Side-chain substitutions in a minibinder against MJ1618

MJ1618 is an uncharacterized protein from the archaeon Methanocaldococcus jannaschii. The site considered here is formed mainly by strands and loops, with a histidine contributed by a helix, and it mixes hydrophobic side chains with charged groups and accessible backbone.

The target sequence is: MITMKIIKTEYDKIKPYITKDGSIIRELLHPNIYKGVKQSLAEAIVPVGSKTLLHKHYTSEEIYYILEGRGLMTLDNEKFEVKKGDTIYIPPKTPHKIENIGNVPLKILCCSYPPYSHEDTEILE

The starting minibinder, of 66 residues, is: MVERLEVKKRKKNWAEVIVDFEGERYRVFIRAKEIEKVMKEKGVSDEEALKRLSEERIKTYGGQLV

Co-folded model of the target and the binder:
């Protein structure tokens, strides 16, 4: 009999940290803690009046899903607004940043494949 | 209180430091503008600004254990 290992994380038990791009990150699921997962999922928060630094990932693609707030996204040479419910695909090696242009914290769900790493992430500005 | 601090990387816009705090070892990222602001406002050295900011990050956000 093969028993599946159940991996569930609880938001309130995950401590946030400020990552290289300056956003507040909760790593909701990452293989460094739960070996075997092939992706990572994080919540990024950009406070009111703040923005991330411009950056890229050498190997990882990313999906941003906007959970709350309004942002001004830079993706390669394009700038566009994003809002709750929007999904943005970020290819590997693509410079990007996001600025909170709203009056509430900008909350973003970030899915990365391969999983996010600091070593794969280059700050460009 | 920060027991030990090592600057892992110092770039134009950010720094990565490894900090020993209360028996644990943390990785902390700090924007260069925050370092400059603390140095100017508090009249402290770069190293002291890094120590203060690292402690604040760990206490506020729990930090990232290494």
């Amino acid at each position: 009999m093969i028993t599946m290992k159940i991996i569930k994380t609880e938001y309130d038990k995950i401590k946030p940290y400020i990552t290289k791009d300056g956003s507040i990150i909760r790593e909701l699921l990452h293989p460094n803690i739960y070996k075997g997962v092939k992706q990572s999922l994080a919540e990024a928060i950009v406070p009111v009046g703040s923005k991330t630094l411009l950056h890229k990932h050498y190997t990882s693609e990313e999906i941003y899903y906007i959970l709350e707030g309004r942002g001004l996204m830079t993706l390669d040479n394009e700038k566009f607004e994003v809002k709750k419910g929007d999904t943005i695909y970020i290819p590997p090696k693509t410079p990007h940043k996001i600025e909170n242009i709203g009056n509430v914290p900008l909350k973003i769900l970030c899915c990365s494949y391969p999983p996010y790493s600091h070593e794969d992430t280059e700050i460009l500005e | 209180m920060v027991e030990r601090l090592e600057v892992k990387k110092r770039k134009k816009n950010w720094a990565e430091v490894i900090v020993d705090f209360e028996g644990e070892r943390y990785r902390v990222f700090i924007r260069a503008k925050e370092i400059e602001k603390v140095m100017k406002e508090k009249g402290v050295s770069d190293e002291e600004a890094l120590k203060r900011l690292s402690e604040e990050r760990i206490k506020t956000y729990g930090g990232q254990l290494v």

All structures and binding effects described here are computed rather than measured, and they may be mistaken.

In the starting binder, the third strand places Arg27 against target His118, with a hydrogen bond, and Phe29 against target Thr19, Lys20 and His118. Arg31, on the same strand, hydrogen-bonds to the target backbone at Asp21 and Lys51 and rests on target Leu53. The binder's second helix brings Arg57 and Tyr61 to target Ile18. Each round makes substitutions in the best binder so far, called the reference, and is judged against it.

Round 1 changes asparagine 13 to glycine, arginine 27 to methionine, glycine 63 to alanine and glutamine 64 to phenylalanine. With these substitutions, the binder is predicted to grip the target worse. In the reference, Asn13 hydrogen-bonds to the backbone of target Glu125, Arg27 to target His118, and Gln64 to target Tyr17 and His118. The replacements are poorly suited to such bonds, a plausible cause, although the variant cannot be placed reliably on the target.

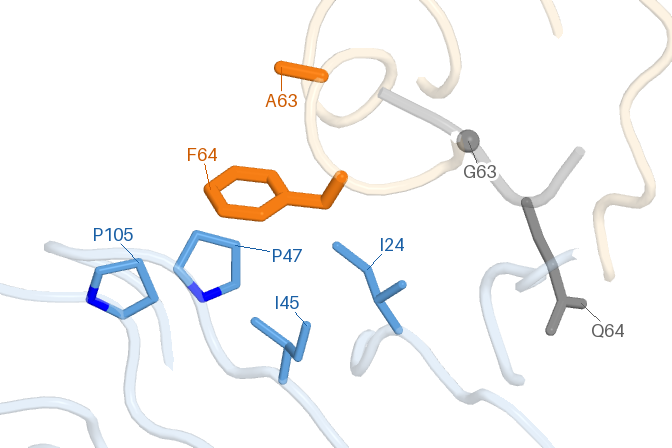
Glutamine 64 to phenylalanine and glycine 63 to alanine, with the old binder laid onto the new pose, old side chains in gray, new ones in orange, and target Ile24, Ile45, Pro47 and Pro105 in blue. Throughout, dashed lines are the polar contacts of just the one model drawn; the text counts only contacts that most of the models share.

After round 2 changes phenylalanine 29 to leucine and glutamine 64 to valine, the binder is expected to bind far more loosely. Its new contacts are uncertain, but leucine lacks the flat face that Phe29 offers the target, and valine cannot reproduce the hydrogen bonds of Gln64.

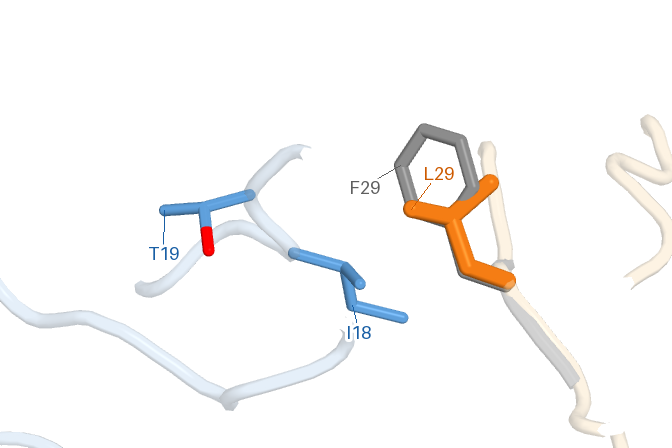
Phenylalanine 29 to leucine near target Ile18 and Thr19, with the old binder laid onto the new pose.

Round 3 changes asparagine 13 to tyrosine and phenylalanine 29 to glutamine. The modelled interaction loses much of its strength against the reference. No dependable arrangement emerges. A flexible amide may cover target Thr19, Lys20 and His118 poorly, while tyrosine may not fit where Asn13 meets the target backbone.

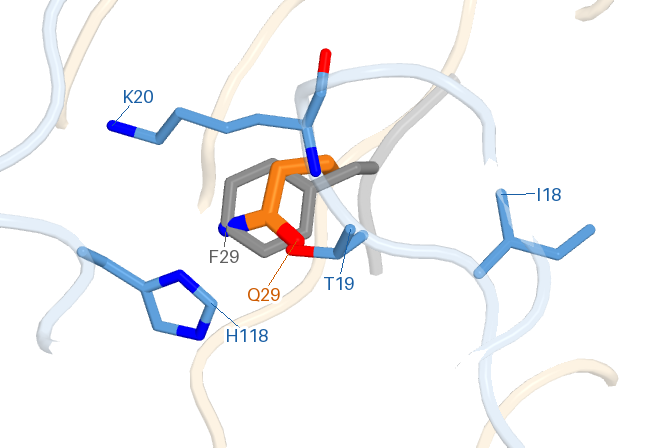
Phenylalanine 29 to glutamine beside target Ile18, Thr19, Lys20 and His118.

Round 4, arginine 31 to proline with arginine 57 to tyrosine, is a predicted impairment. The variant's position is unresolved, but proline cannot supply the hydrogen bonds that Arg31 makes to the target backbone, and it may also distort the third strand.

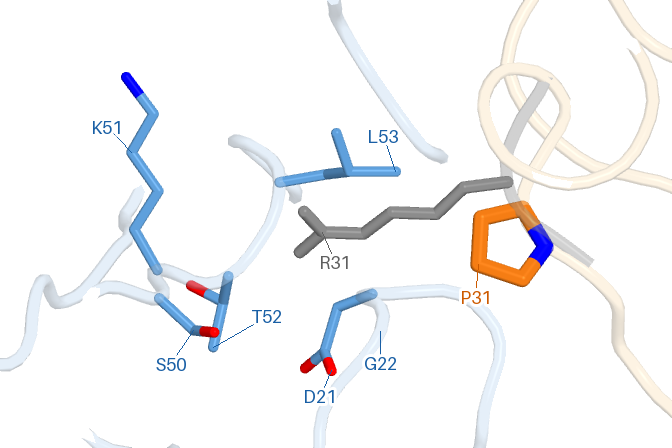
Arginine 31 to proline near target Asp21, Lys51 and Leu53.

With arginine 27 to lysine and glutamine 64 to leucine in round 5, the binder's computed grip is worse. Both original residues hydrogen-bond to target His118. Lysine keeps the charge but not the flat guanidinium group, and leucine is nonpolar, so the hold on this histidine may suffer, though the model is too uncertain to show it.

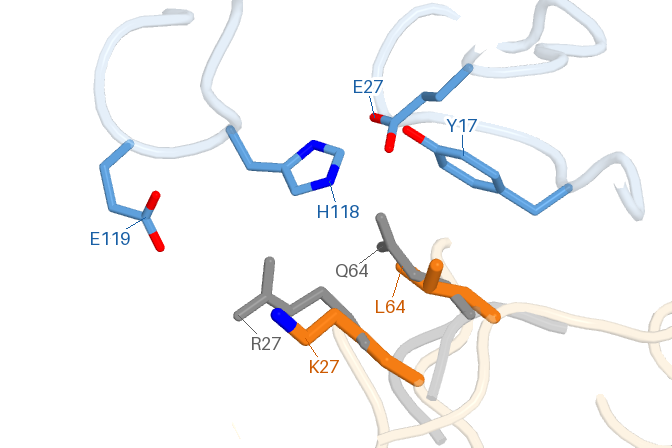
Glutamine 64 to leucine and arginine 27 to lysine with target Tyr17, Glu27, His118 and Glu119.

After round 6 changes arginine 31 to lysine and isoleucine 35 to valine, binding is predicted to be looser. Binder Ile35, in the first helix, has no stable target contact, and the variant has no trustworthy placement. One inference is that lysine's single amino group cannot bridge separate stretches of target backbone as arginine does.

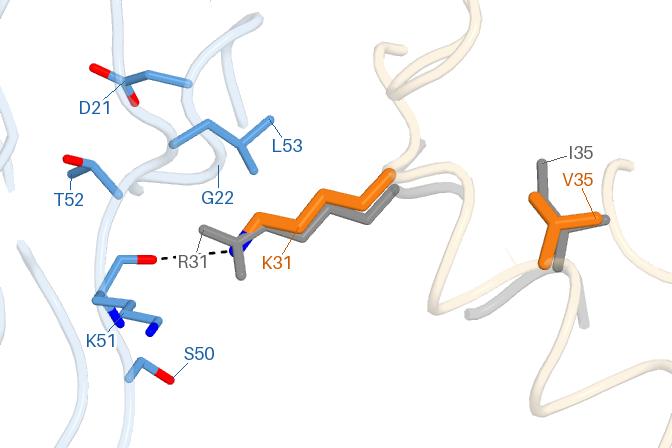
Arginine 31 to lysine and isoleucine 35 to valine, with target Asp21, Lys51 and Leu53.

Round 7 changes tryptophan 14 to tyrosine, glutamate 16 to methionine, aspartate 20 to glutamate and valine 38 to phenylalanine. The computed interaction loses strength against the reference. Of these residues only Trp14, on the second strand, steadily touches the target, at Lys20 and Ile123. Without a reliable complex, altered contact cannot be distinguished from a disturbed binder fold.

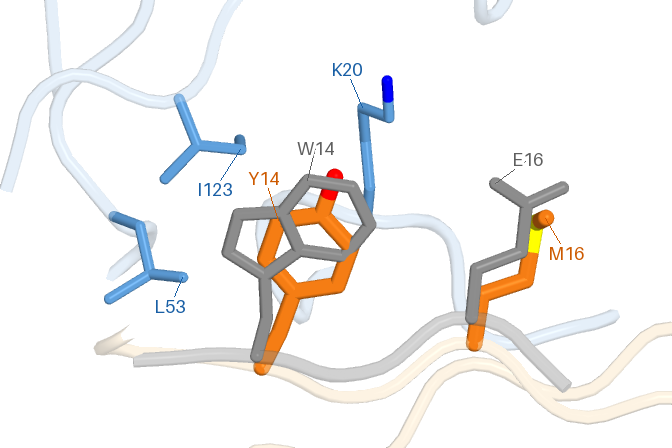
Tryptophan 14 to tyrosine and glutamate 16 to methionine with target Lys20, Leu53 and Ile123.

Round 8, arginine 27 to proline with glutamine 64 to serine, is a large predicted impairment. The binding geometry is unclear, but both hydrogen-bond partners of target His118 are replaced. Proline may disrupt the strand, and serine may be too short to reach.

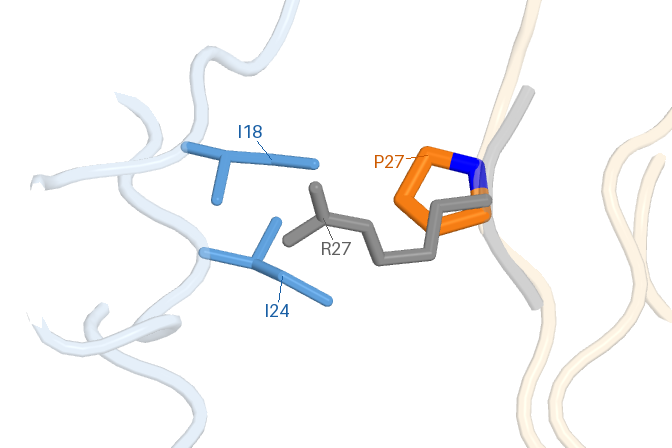
Arginine 27 to proline near target Ile18 and Ile24, with the old binder laid onto the new pose.

With arginine 57 to glutamine and glutamine 64 to glutamate in round 9, the binder is predicted to grip the target far better. Gln57 lies against target Ile18, as arginine does in the starting design. Glu64 touches target Tyr17 without the former hydrogen bond, and now packs against target His118 as well as bonding to it. Elsewhere, binder Trp14 gains contact with target Leu53, while Arg27 loses its bond to target His118. Carboxylate may suit the histidine, and a smaller, neutral residue may suit the isoleucine, but the two effects are not separated. This variant becomes the reference.

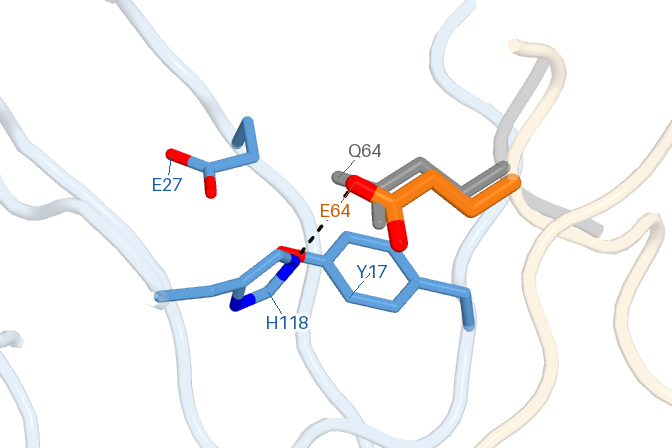
Glutamine 64 to glutamate beside target Tyr17, Glu27 and His118.

After round 10 changes the binder's leucine 53 to valine and glutamate 56 to tyrosine, binding is expected to be slightly tighter. Both positions lie in the second helix and make no lasting target contact before or after, so contacts do not explain the gain. Both substitutions are carried forward.

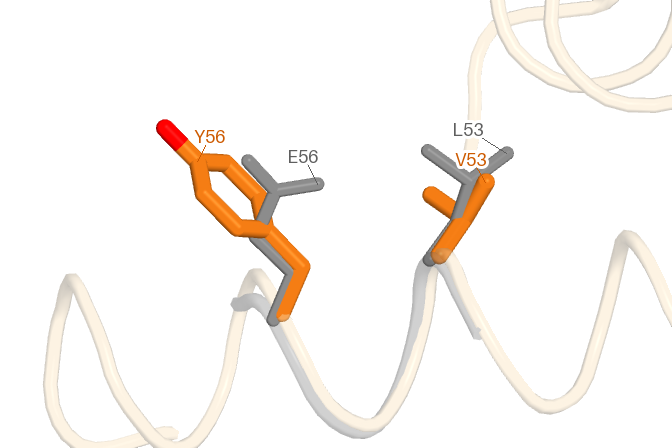
Binder leucine 53 to valine and glutamate 56 to tyrosine, with no target residue near enough to draw.

Round 11 changes lysine 8 to glutamate, phenylalanine 29 to tyrosine, arginine 31 to proline and glutamate 64 to lysine. The modelled interaction is far weaker than that of the reference. The new contacts cannot be assigned, but proline again removes the Arg31 side chain, and lysine reverses the charge beside target His118. Either could contribute.

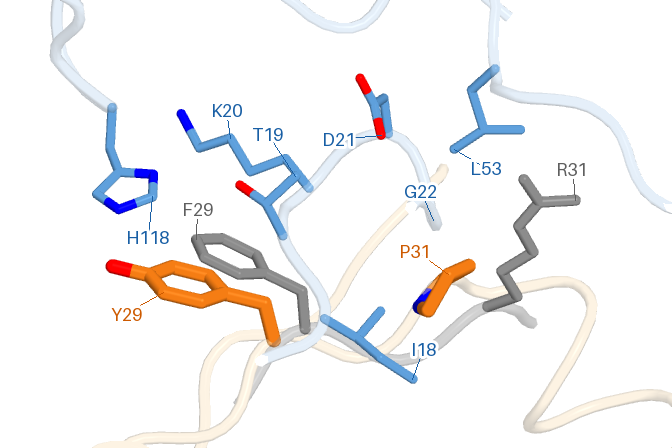
Phenylalanine 29 to tyrosine and arginine 31 to proline near target Thr19, Lys20, Asp21, Leu53 and His118.

Round 12, phenylalanine 29 to tyrosine with tyrosine 61 to leucine, is predicted to make little difference. Tyr29 retains the contacts of phenylalanine. Leu61 keeps those of Tyr61 with target Pro16 and Ile18 but no longer reaches Ile24. Preserving a ring at 29 and hydrophobic bulk at 61 appears sufficient here, and the reference is unchanged.

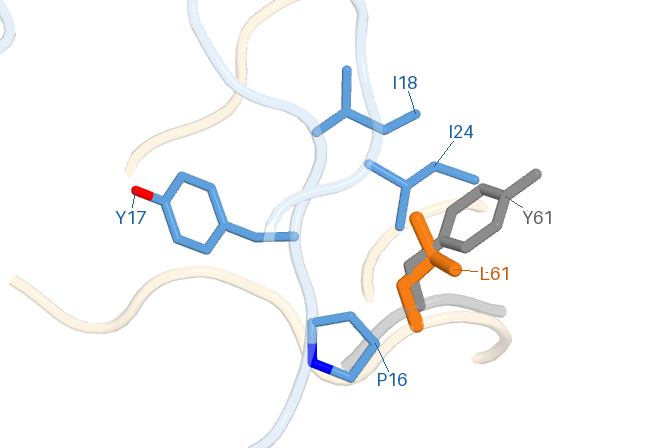
Tyrosine 61 to leucine beside target Pro16, Tyr17, Ile18 and Ile24.

Round 13 changes arginine 4 to lysine, tryptophan 14 to tyrosine, isoleucine 30 to methionine and arginine 52 to leucine. With these substitutions, the binder's predicted grip is better. Tyr14 keeps the packing against target Lys20 and Ile123 but gives up target Leu53, and the other positions make no persistent target contact. The contacts therefore leave the gain unexplained. All four substitutions enter the reference.

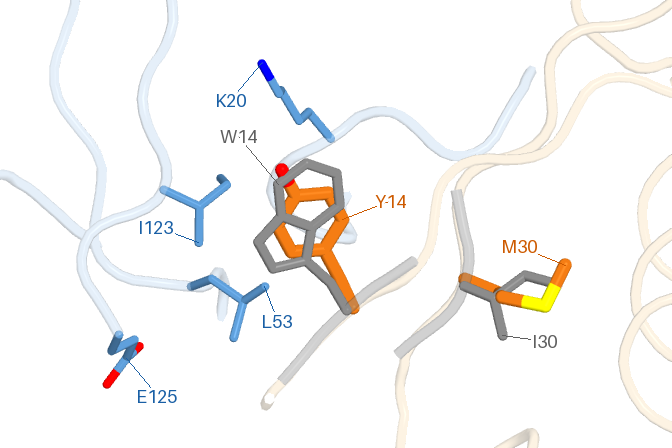
Tryptophan 14 to tyrosine and isoleucine 30 to methionine with target Lys20, Leu53, Ile123 and Glu125.

After round 14 changes phenylalanine 29 to tyrosine and glutamine 57 to arginine, the binder is expected to bind far more loosely. Both positions keep their packing partners, but hydrogen bonds present in the current reference disappear, between binder Arg27 and target His118 and between the backbones of binder Gly63 and target Pro16. Since Tyr29 is tolerated in round 12, suspicion falls on Arg57, whose length or charge may shift the binder.

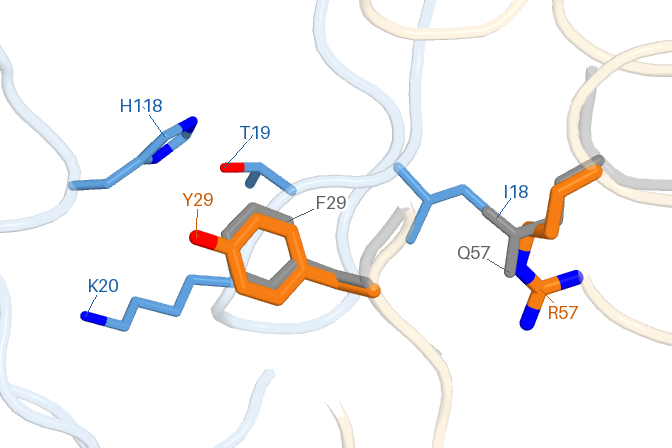
Phenylalanine 29 to tyrosine and glutamine 57 to arginine with target Ile18, Thr19, Lys20 and His118.

Round 15 changes tyrosine 14 to tryptophan and glutamine 57 to tyrosine. The computed interaction loses strength against the reference. Trp14 regains target Leu53, Tyr57 still meets target Ile18, and binder Lys9 no longer lies near the like charge of target Lys20. However, binder Asn13 loses both its packing and its hydrogen bond with target Glu125. The larger rings may reseat the binder at the expense of this loop contact.

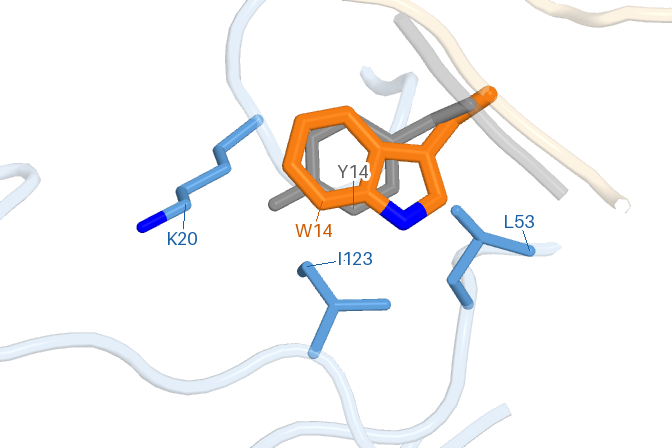
Tyrosine 14 to tryptophan beside target Lys20, Leu53 and Ile123.

Round 16, tyrosine 61 to asparagine with glycine 63 to glutamine, is a large predicted impairment. Asn61 retains target Ile18 but loses Pro16 and Ile24. Gln63 only grazes the target and lacks glycine's backbone bond to Pro16, and the bond from binder Arg27 to target His118 also goes. Asparagine is probably too small and polar for this hydrophobic patch, while glycine may allow a loop shape that glutamine resists.

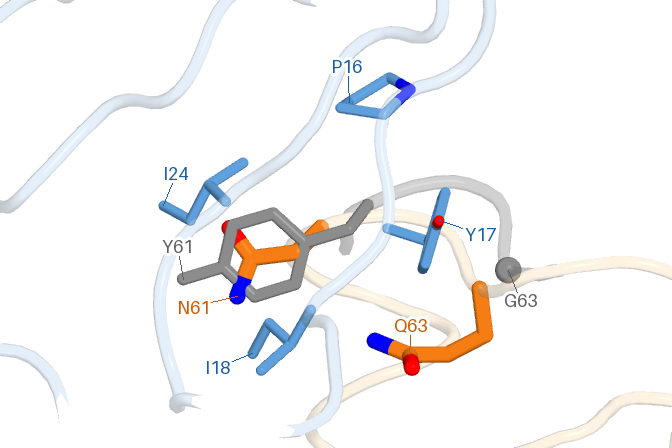
Tyrosine 61 to asparagine and glycine 63 to glutamine with target Pro16, Tyr17, Ile18 and Ile24.

With asparagine 13 to arginine and arginine 27 to glutamine in round 17, the binder is predicted to grip the target far worse. Arg13 lies against target Leu53 and Glu125 but lacks asparagine's hydrogen bond, Gln27 scarcely reaches target His118, and binder Tyr14 loses target Lys20. Side-chain length may matter at both positions, with one replacement too long and the other too short.

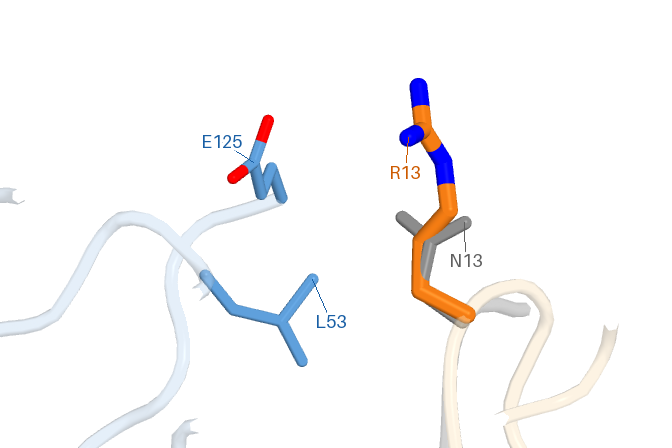
Asparagine 13 to arginine beside target Leu53 and Glu125.

The best design overall is that of round 13, which also carries the substitutions of rounds 9 and 10. It is predicted to bind far better than the starting design, and its interface is modelled with moderate confidence.

Its sequence is: MVEKLEVKKRKKNYAEVIVDFEGERYRVFMRAKEIEKVMKEKGVSDEEALKLVSEYQIKTYGGELV

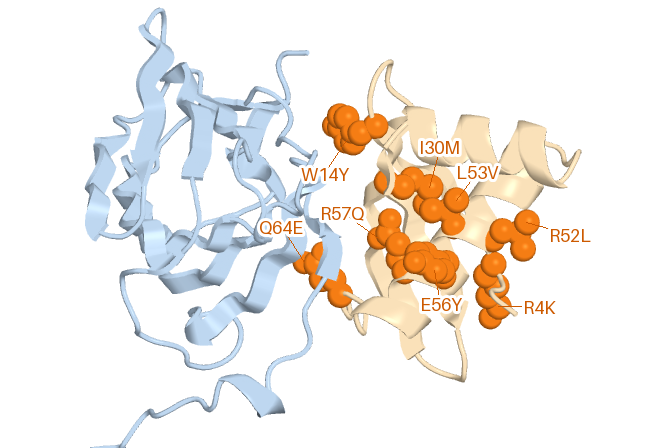
The whole final complex, with the target in pale blue, the binder in pale orange and side chains that differ from the start as orange spheres.

Because every round combines substitutions, the preferences of individual positions remain inferences. The predictions favor a binder that surrounds target His118 with arginine at 27, an aromatic ring at 29 and glutamate at 64. Along target Pro16, Ile18 and Ile24, they favor hydrophobic bulk at 61 and glutamine at 57, followed by a loop in which the backbones of Gly62 and Gly63 hydrogen-bond to target Lys15 and Pro16, respectively. Binder Asn13 and Arg31 supply bonds to the target backbone, and an aromatic residue at 14 covers target Lys20 and Ile123. The predictions disfavor designs with proline in the third strand, lysine in place of its arginines, a nonaromatic residue at 29, arginine or tyrosine at 57, a small polar residue at 61, or a hydrophobic, very short or positively charged side chain at 64.